The starting design was a 91-residue minibinder against the protein GrpE from a bacterium of the candidate phyla. Every structure and outcome here came from a structural model, so these are plausible predictions that have not been verified by measurement.

Target: MTNTQDNTNTQDNTDIPDNTDNTEEKITEETQEVLELTDIEKLEEENKNLNDKLLRTTADIQNMKRRAIEERITARFDGAKNLLTPMVKTIDDLHRAFTHIPEDLQENKFIKSLQSIEESLTKTLVEQGVEFFGEVTEAFDANLHDSMMMDPNTEKNIIAQVFEKGVMLKGKVVRHAKVSVGSK

Starting design: DDDEEKLKRILKKVKEIAKELGLKDVFIFPKEDYTEVVIFVYDNEEIADKLVEKLKEFLSKEPNVRLSVYKEDGYVYISLIITNSGFNLTL

Here is the predicted structure of the unmutated complex.
């Protein structure tokens, strides 16, 4: 309770200007009004404190949501990457083995069946959102490609040879392509 | 510069689409190679379908953005991966 609202400017809502006994009645009425204002000020302060706490708690919840979302996204991708990496490595090894098939076996039905299975595996990965990248003549990009060596016979900053295709899953890089880059 | 302006334009439009549908939970995760935007739609498949439809329409003009939709128990989680212009996705 503040005593700053002095008795001086008591404007009555009545037009009785010179009532000397108004002092005690005014003091009583002013005292009751000050008590009512004090209760209102307490409620306003509590309302402000509750609003401030609500704002802080809401911000904390948003930060917790953001952290939980980022952790979930990272865990989902890392789990898929950990499975996908060895699968792609095996497909690469299979594909490399097929380049060594003797010419007299190129039309062998069993070999053709194995090649079809490898193609089906690759197609299945593509259907799941896997993308392969890194082609000869593309521009080098350090976010996508690892330069293993320079090629003096190829235009500067152009992929000359692809040793290993890059892989991404739904727009996120799983592994960089391994390439040689022109230095001409 | 050009990549940063493209990113700002895409983010602005995504936020506008989300706001049109009354969606407040739009989270932006900048990374070195890309920016991921995540939107949650709780218990409202109709709103989730509208969001995906509007995003697909907008994104048909943006070749460096990937949209993924994950349906979970009680909500739909939409992910946008926005890559820099140097990102080359071969067919």
């Amino acid at each position: 309770m503040t005593n700053t609202q002095d008795n001086t400017n008591t404007q009555d809502n009545t037009d009785i200007p010179d009532n000397t006994d108004n002092t005690e009645e005014k003091i009583t009425e002013e005292t009751q009004e000050v008590l009512e204002l004090t209760d209102i000020e307490k409620l306003e302060e509590e309302n402000k404190n509750l609003n401030d706490k609500l704002l802080r708690t809401t911000a904390d919840i948003q930060n917790m949501k953001r952290r939980a979302i980022e952790e979930r996204i990272t865990a989902r991708f890392d789990g898929a990457k950990n499975l996908l990496t060895p699968m792609v490595k095996t497909i690469d090894d299979l594909h490399r083995a097929f380049t060594h098939i003797p010419e007299d076996l190129q039309e062998n039905k069993f070999i053709k069946s194995l090649q079809s299975i490898e193609e089906s595996l690759t197609k299945t990965l593509v259907e799941q959102g896997v993308e392969f990248f890194g082609e000869v003549t593309e521009a080098f990009d350090a976010n996508l490609h690892d330069s293993m060596m320079m090629d003096p016979n190829t235009e500067k900053n152009i992929i000359a040879q692809v040793f290993e295709k890059g892989v991404m899953l739904k727009g996120k890089v799983v592994r960089h392509a391994k390439v040689s880059v022109g230095s001409k | 510069d050009d990549d940063e302006e493209k990113l700002k334009r895409i983010l602005k439009k995504v936020k506008e689409i989300a706001k049109e549908l009354g969606l407040k939970d739009v989270f932006i995760f900048p990374k070195e190679d890309y920016t991921e935007v995540v939107i949650f739609v709780y218990d409202n498949e109709e709103i989730a379908d509208k969001l995906v439809e509007k995003l697909k329409e907008f994104l048909s003009k943006e070749p460096n953005v990937r949209l993924s939709v994950y349906k979970e128990d009680g909500y739909v989680y939409i992910s946008l991966i926005i890559t820099n212009s140097g990102f080359n996705l071969t067919l």

The binder laid a four-stranded sheet against a target helix. Its Phe27, Phe29, Val38 and Phe40 gathered around the target's Ile69, with Phe29 and Val38 also reaching Ile73. Salt bridges ringed this patch, joining the binder's Asp25, Lys31, Glu36, Arg66 and Glu72 to the target's Lys65, Glu70, Lys172, Glu131 and Arg76, respectively. Farther along, the binder's Ile81 rested against the target's Gly171 and Lys172.

### Candidate 1: position 27

With tryptophan in place of Phe27, the binder's engagement with the target was predicted to be impaired. This first-strand phenylalanine had lain against the target's Lys65, Arg66 and Ile69, where a flat ring suits both the isoleucine and the hydrocarbon stems of the charged residues. The variant could not be placed reliably, perhaps because the larger indole fitted that surface poorly.

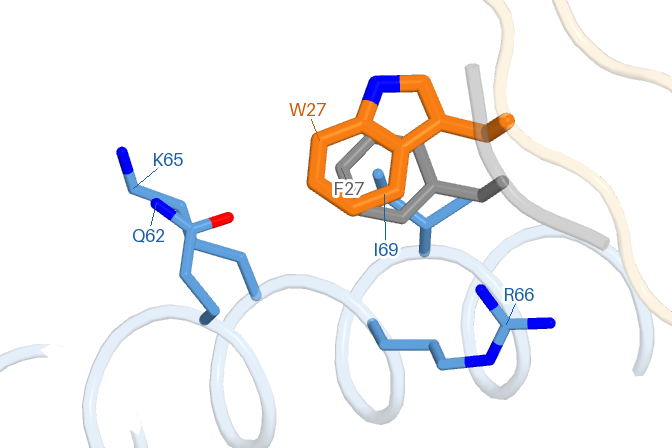
Tryptophan in place of Phe27 near the target's Gln62, Lys65, Arg66 and Ile69, with the old side chain gray, the new one orange and target residues blue. These views use one predicted model apiece and draw its polar contacts as dashes; the discussion ignores those that don't recur across predictions.

### Candidate 2: position 29

With histidine in place of Phe29, the modelled complex formed less readily. Also on the first strand, Phe29 had spanned the target's Arg66, Ile69, Glu70 and Ile73. Histidine yielded no trustworthy arrangement, and its smaller, polar ring was probably a poor cover for two isoleucines.

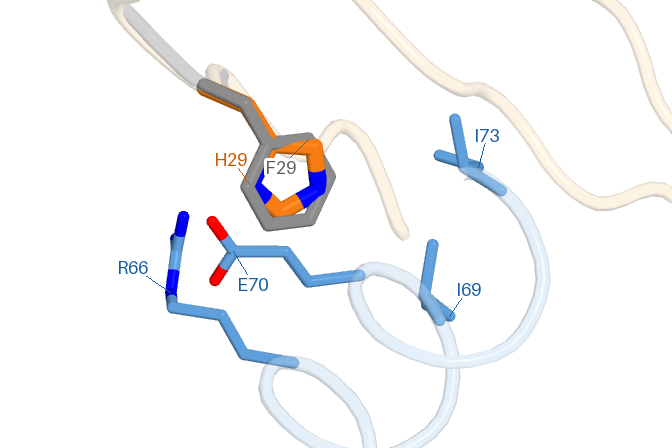
Histidine in place of Phe29, overlaid on the earlier pose, with the target's Arg66, Ile69, Glu70 and Ile73.

### Candidate 3: position 88

Leucine in place of Asn88 left a weaker predicted binder. This loop asparagine had only grazed the target's Glu138, and the variant's position on the target was uncertain. Leucine offers an acidic neighbor no hydrogen bond, but so faint a contact hardly explains the result.

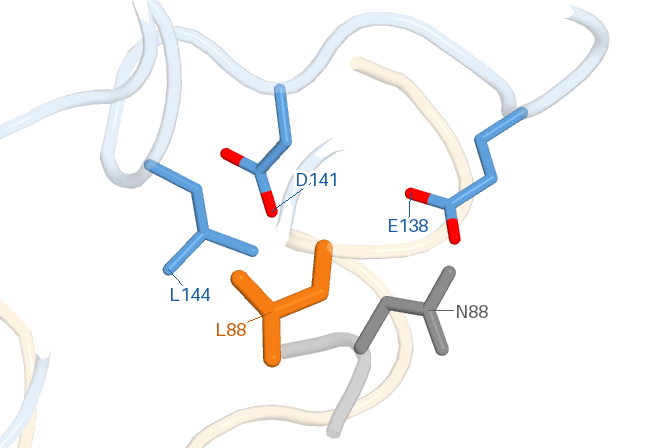
Leucine in place of Asn88, overlaid on the earlier pose, with the target's Glu138, Asp141 and Leu144.

### Candidate 4: positions 28 and 36

When the binder took on valine in place of Ile28 and glutamine in place of Glu36, engagement was expected to suffer. Ile28, on the first strand, had hydrogen bonded through its backbone to the target's Arg66, which valine could also do in principle. Glu36, on the second, had leaned on the target's Ile73 and paired with Lys172. No dependable pose emerged. Losing the charge was a plausible cause, though the two edits could not be separated.

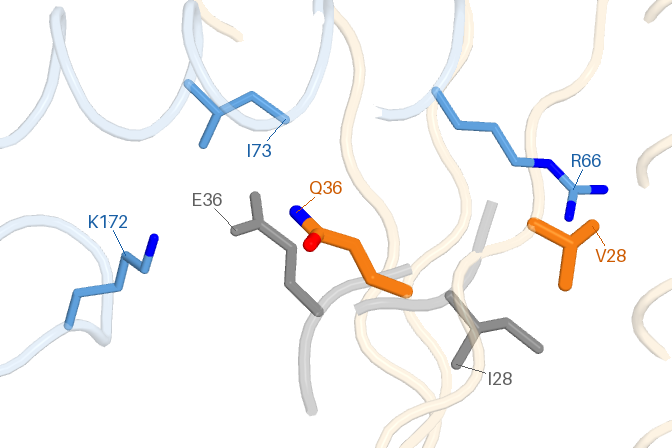
Valine in place of Ile28 and glutamine in place of Glu36, with the target's Arg66, Ile73 and Lys172.

### Candidate 5: position 36

With aspartate in place of Glu36, the complex was computed to form less readily. The charge stayed, but the side chain lost a carbon and the docking became uncertain. Alongside the glutamine variant, this suggested that the position needed both length and charge to lie along the target's Ile73 and reach Lys172.

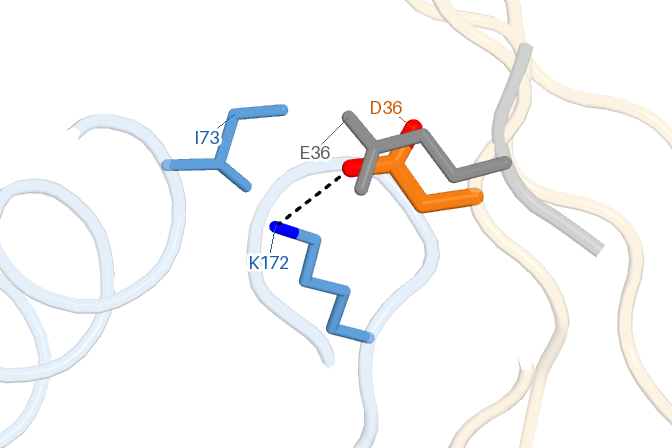
Aspartate in place of Glu36, with the target's Ile73 and Lys172.

### Candidate 6: positions 29 and 34

Leucine in place of both Phe29 and Tyr34 made for a weaker binder in the model. Phe29 had covered the helix around the target's Ile69 and Ile73, while Tyr34, on the second strand, had rested against Lys172. The variant found no convincing placement. Leucine is hydrophobic but lacks a broad ring face, which could have mattered at either site.

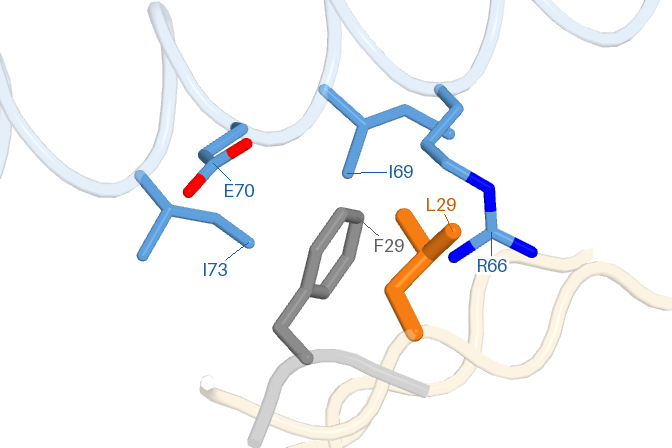
Leucine in place of Phe29, overlaid on the earlier pose, with the target's Arg66, Ile69, Glu70 and Ile73.

### Candidate 7: position 27

With valine in place of Phe27, predicted engagement was impaired. The model could not settle on a pose, and valine was probably too short to span the target's Lys65, Arg66 and Ile69. Since tryptophan had also fared worse, the site seemed to favor phenylalanine's particular size and shape.

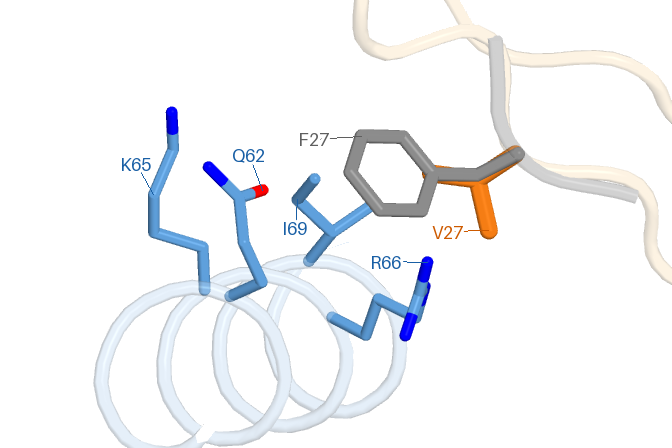
Valine in place of Phe27, with the target's Gln62, Lys65, Arg66 and Ile69.

### Candidate 8: positions 29 and 66

With asparagine in place of Phe29 and histidine in place of the binder's Arg66, the predicted complex formed less readily. Asparagine put a small polar group where a ring had covered the target's Ile69 and Ile73. Histidine, shorter and mostly neutral, was a poor substitute for the third-strand arginine that had paired with the target's Glu131. Either could explain why no reliable pose remained.

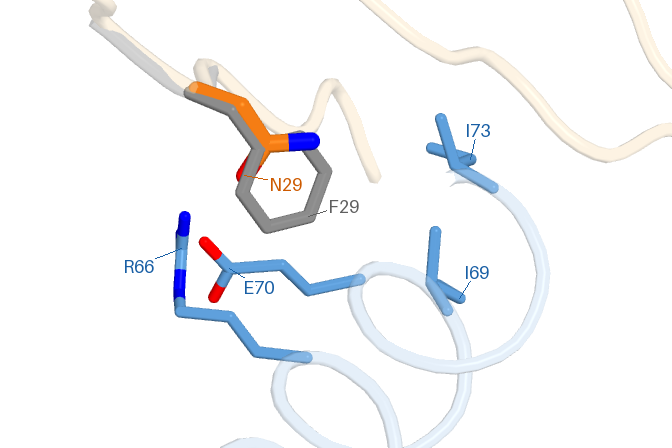
Asparagine in place of Phe29, overlaid on the earlier pose, with the target's Arg66, Ile69, Glu70 and Ile73.

### Candidate 9: positions 40 and 66

Arginine in place of Phe40, together with valine in place of the binder's Arg66, left a weaker predicted binder. Phe40, on the second strand, had touched the target's Ile69, so its replacement brought positive charge to a hydrophobic spot on an already basic helix. Valine could not form the salt bridge to the target's Glu131. The pose was unresolved, and both edits may have contributed.

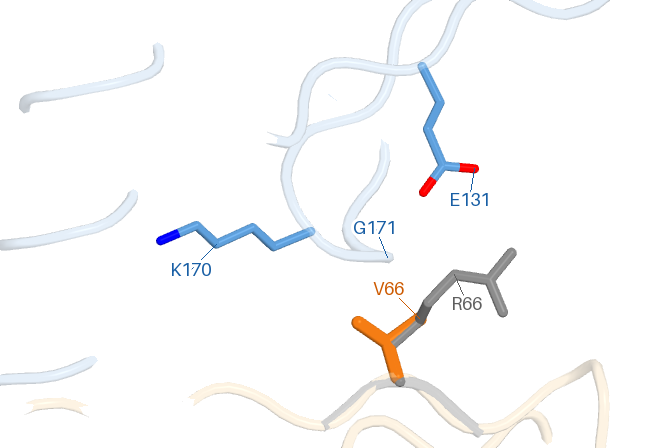
Valine in place of the binder's Arg66, overlaid on the earlier pose, with the target's Glu131, Lys170 and Gly171.

### Candidate 10: positions 76 and 83

When the binder took on isoleucine in place of Val76 and glutamine in place of Thr83, its predicted engagement was enhanced. Both sat on the fourth strand. Position 76 had no persistent target contact before or after. Thr83 had merely brushed the target's Gly171, whereas the longer glutamine hydrogen bonded to that residue's backbone, a natural partner for an amide. The binder's Glu72 also gained a salt bridge to the target's Arg72.

The new hydrogen bond was an appealing explanation, but neither edit was tested alone. Both were carried forward in the best design so far.

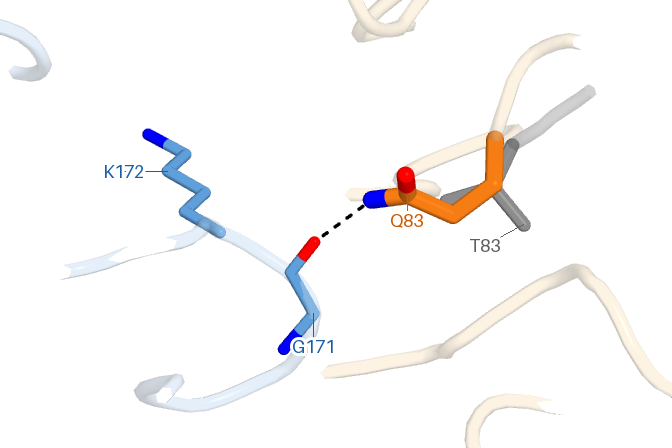
Glutamine in place of Thr83, with the target's Gly171 and Lys172.

### Candidate 11: position 81

With tyrosine in place of Ile81, the modelled complex formed less readily than with the best design so far. This fourth-strand isoleucine had sat against the target's Gly171 and Lys172. Glycine lets a partner come close to the backbone, so there may have been little room for a ring. The variant had no credible placement and was dropped.

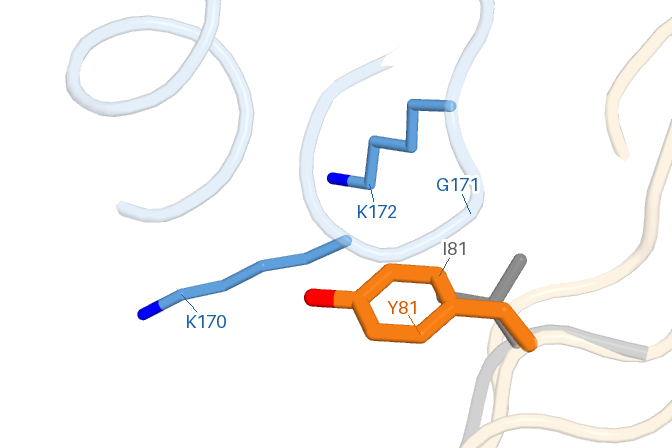
Tyrosine in place of Ile81, overlaid on the earlier pose, with the target's Lys170, Gly171 and Lys172.

### Candidate 12: position 90

Asparagine in place of Thr90 left a binder predicted to be about equally good. Neither residue made lasting contact with the target from this loop near the chain's end, so a swap between small polar groups probably mattered little. Threonine stayed.

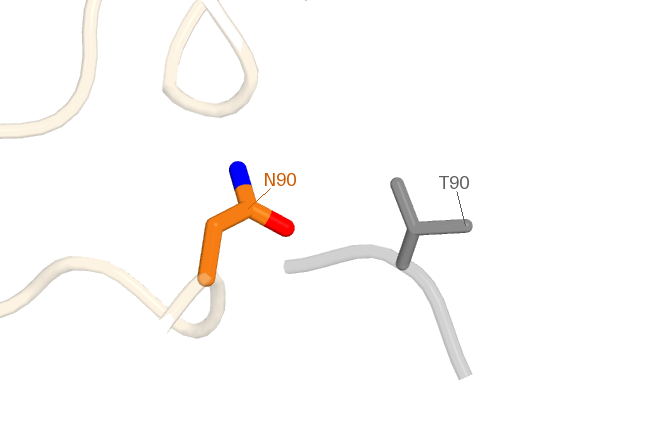
Asparagine in place of Thr90, with the old binder overlaid on the new pose and no target residue close enough to draw.

### Candidate 13: position 73

With tyrosine in place of Asp73, engagement was predicted to be severely impaired. This loop aspartate had held no regular contact with the target, yet the variant could not be docked with any certainty. The contacts did not explain so large a loss. The edit may have disturbed the turn between the third and fourth strands, or removed helpful negative charge near the target's Arg72.

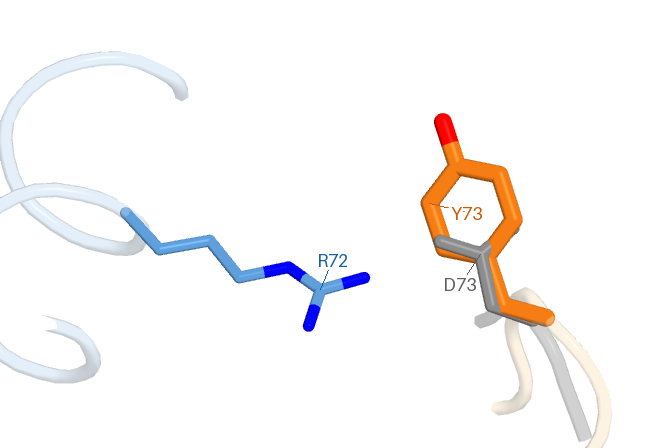
Tyrosine in place of Asp73, overlaid on the earlier pose, with the target's Arg72.

### Candidate 14: positions 42 and 83

With aspartate in place of Tyr42 and valine in place of Gln83, the complex was expected to form less readily. Tyr42, on the second strand, had only skimmed the target's Lys65. Valine had no side-chain group to maintain Gln83's hydrogen bond to the target's Gly171. The uncertain pose was consistent with that bond mattering, but the aspartate could also have been responsible.

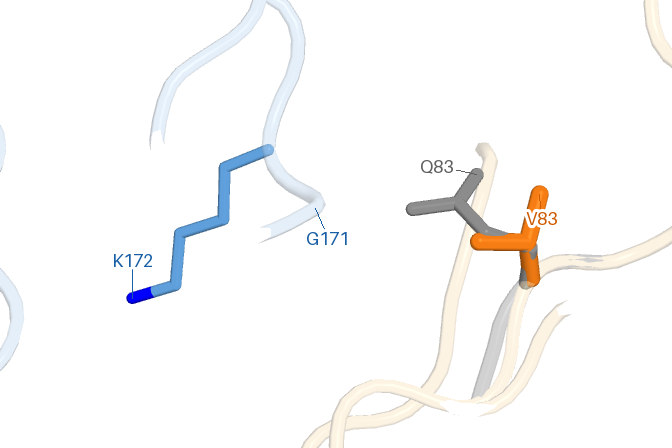
Valine in place of Gln83, overlaid on the earlier pose, with the target's Gly171 and Lys172.

### Candidate 15: position 81

Valine in place of Ile81 left a stronger predicted binder. It touched the same target residues, Gly171 and Lys172, so no new partner explained the gain. Given the tyrosine result, a tight space seemed likely, with valine keeping the branched shape that suits a strand while taking up less room. It joined Ile76 and Gln83 in the best design so far.

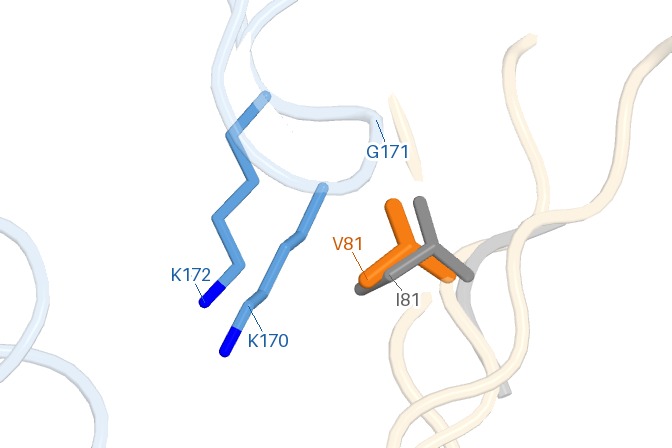
Valine in place of Ile81, with the target's Lys170, Gly171 and Lys172.

### Candidate 16: position 70

When the binder took on tryptophan in place of Tyr70, its computed engagement was enhanced. From the third strand, tyrosine had lain against the target's Arg76. Tryptophan kept that contact and reached Ile73 too, probably because its wider ring could cover both residues.

Elsewhere, the binder's Asp73 gained a salt bridge to the target's Arg72. The binder lost Glu72's salt bridge and Tyr77's hydrogen bond to the target's Arg76, along with Phe87's contact with the target's Leu144. The balance was still favorable, and the edit was kept.

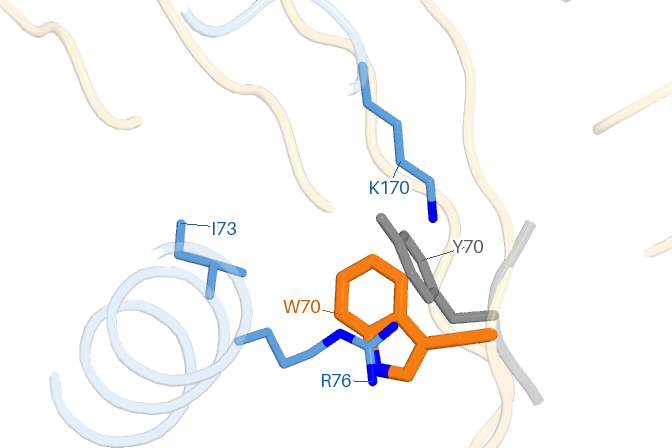
Tryptophan in place of Tyr70, with the target's Ile73, Arg76 and Lys170.

### The final design

The best design overall carried Trp70, Ile76, Val81 and Gln83. It was predicted to be far better than the start, with a confidently modelled interface.

Final design: DDDEEKLKRILKKVKEIAKELGLKDVFIFPKEDYTEVVIFVYDNEEIADKLVEKLKEFLSKEPNVRLSVWKEDGYIYISLVIQNSGFNLTL

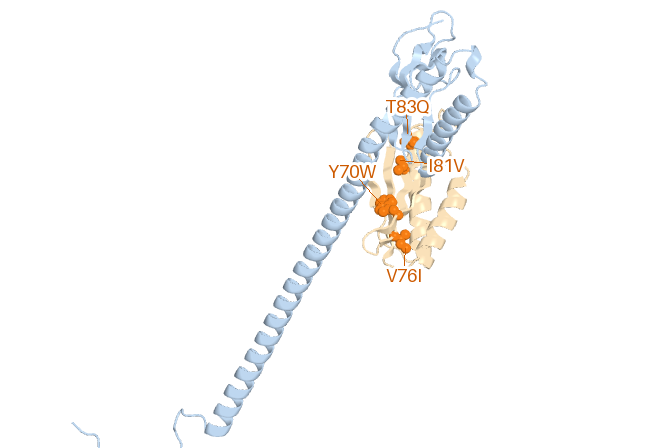
The whole final complex, with the target pale blue, the binder pale orange and the side chains that differ from the start as orange spheres.

### What this target wants

The predictions favored a hydrophobic cover over the target's Ile69 and Ile73: phenylalanine at binder positions 27 and 29, supported by Val38 and Phe40, with tryptophan at 70 extending to the target's Arg76. Against the target's Gly171 and Lys172, they favored a compact valine at 81 and, less certainly, a glutamine at 83 able to reach the backbone.

Around the rim, the best model paired opposite charges. The binder's Glu36 met the target's Lys172, apparently needing its full length. The binder's Asp25, Lys31 and Arg66 met the target's Lys65, Glu70 and Glu131, and its Glu72 and Asp73 both met the target's Arg72.

The predictions argued against resizing the binder's Phe27, putting polar residues at 29, shortening Glu36 or adding bulk at 81. They also disfavored leucine at 88 and especially tyrosine at 73, so a loop residue with little visible contact was not necessarily free to change.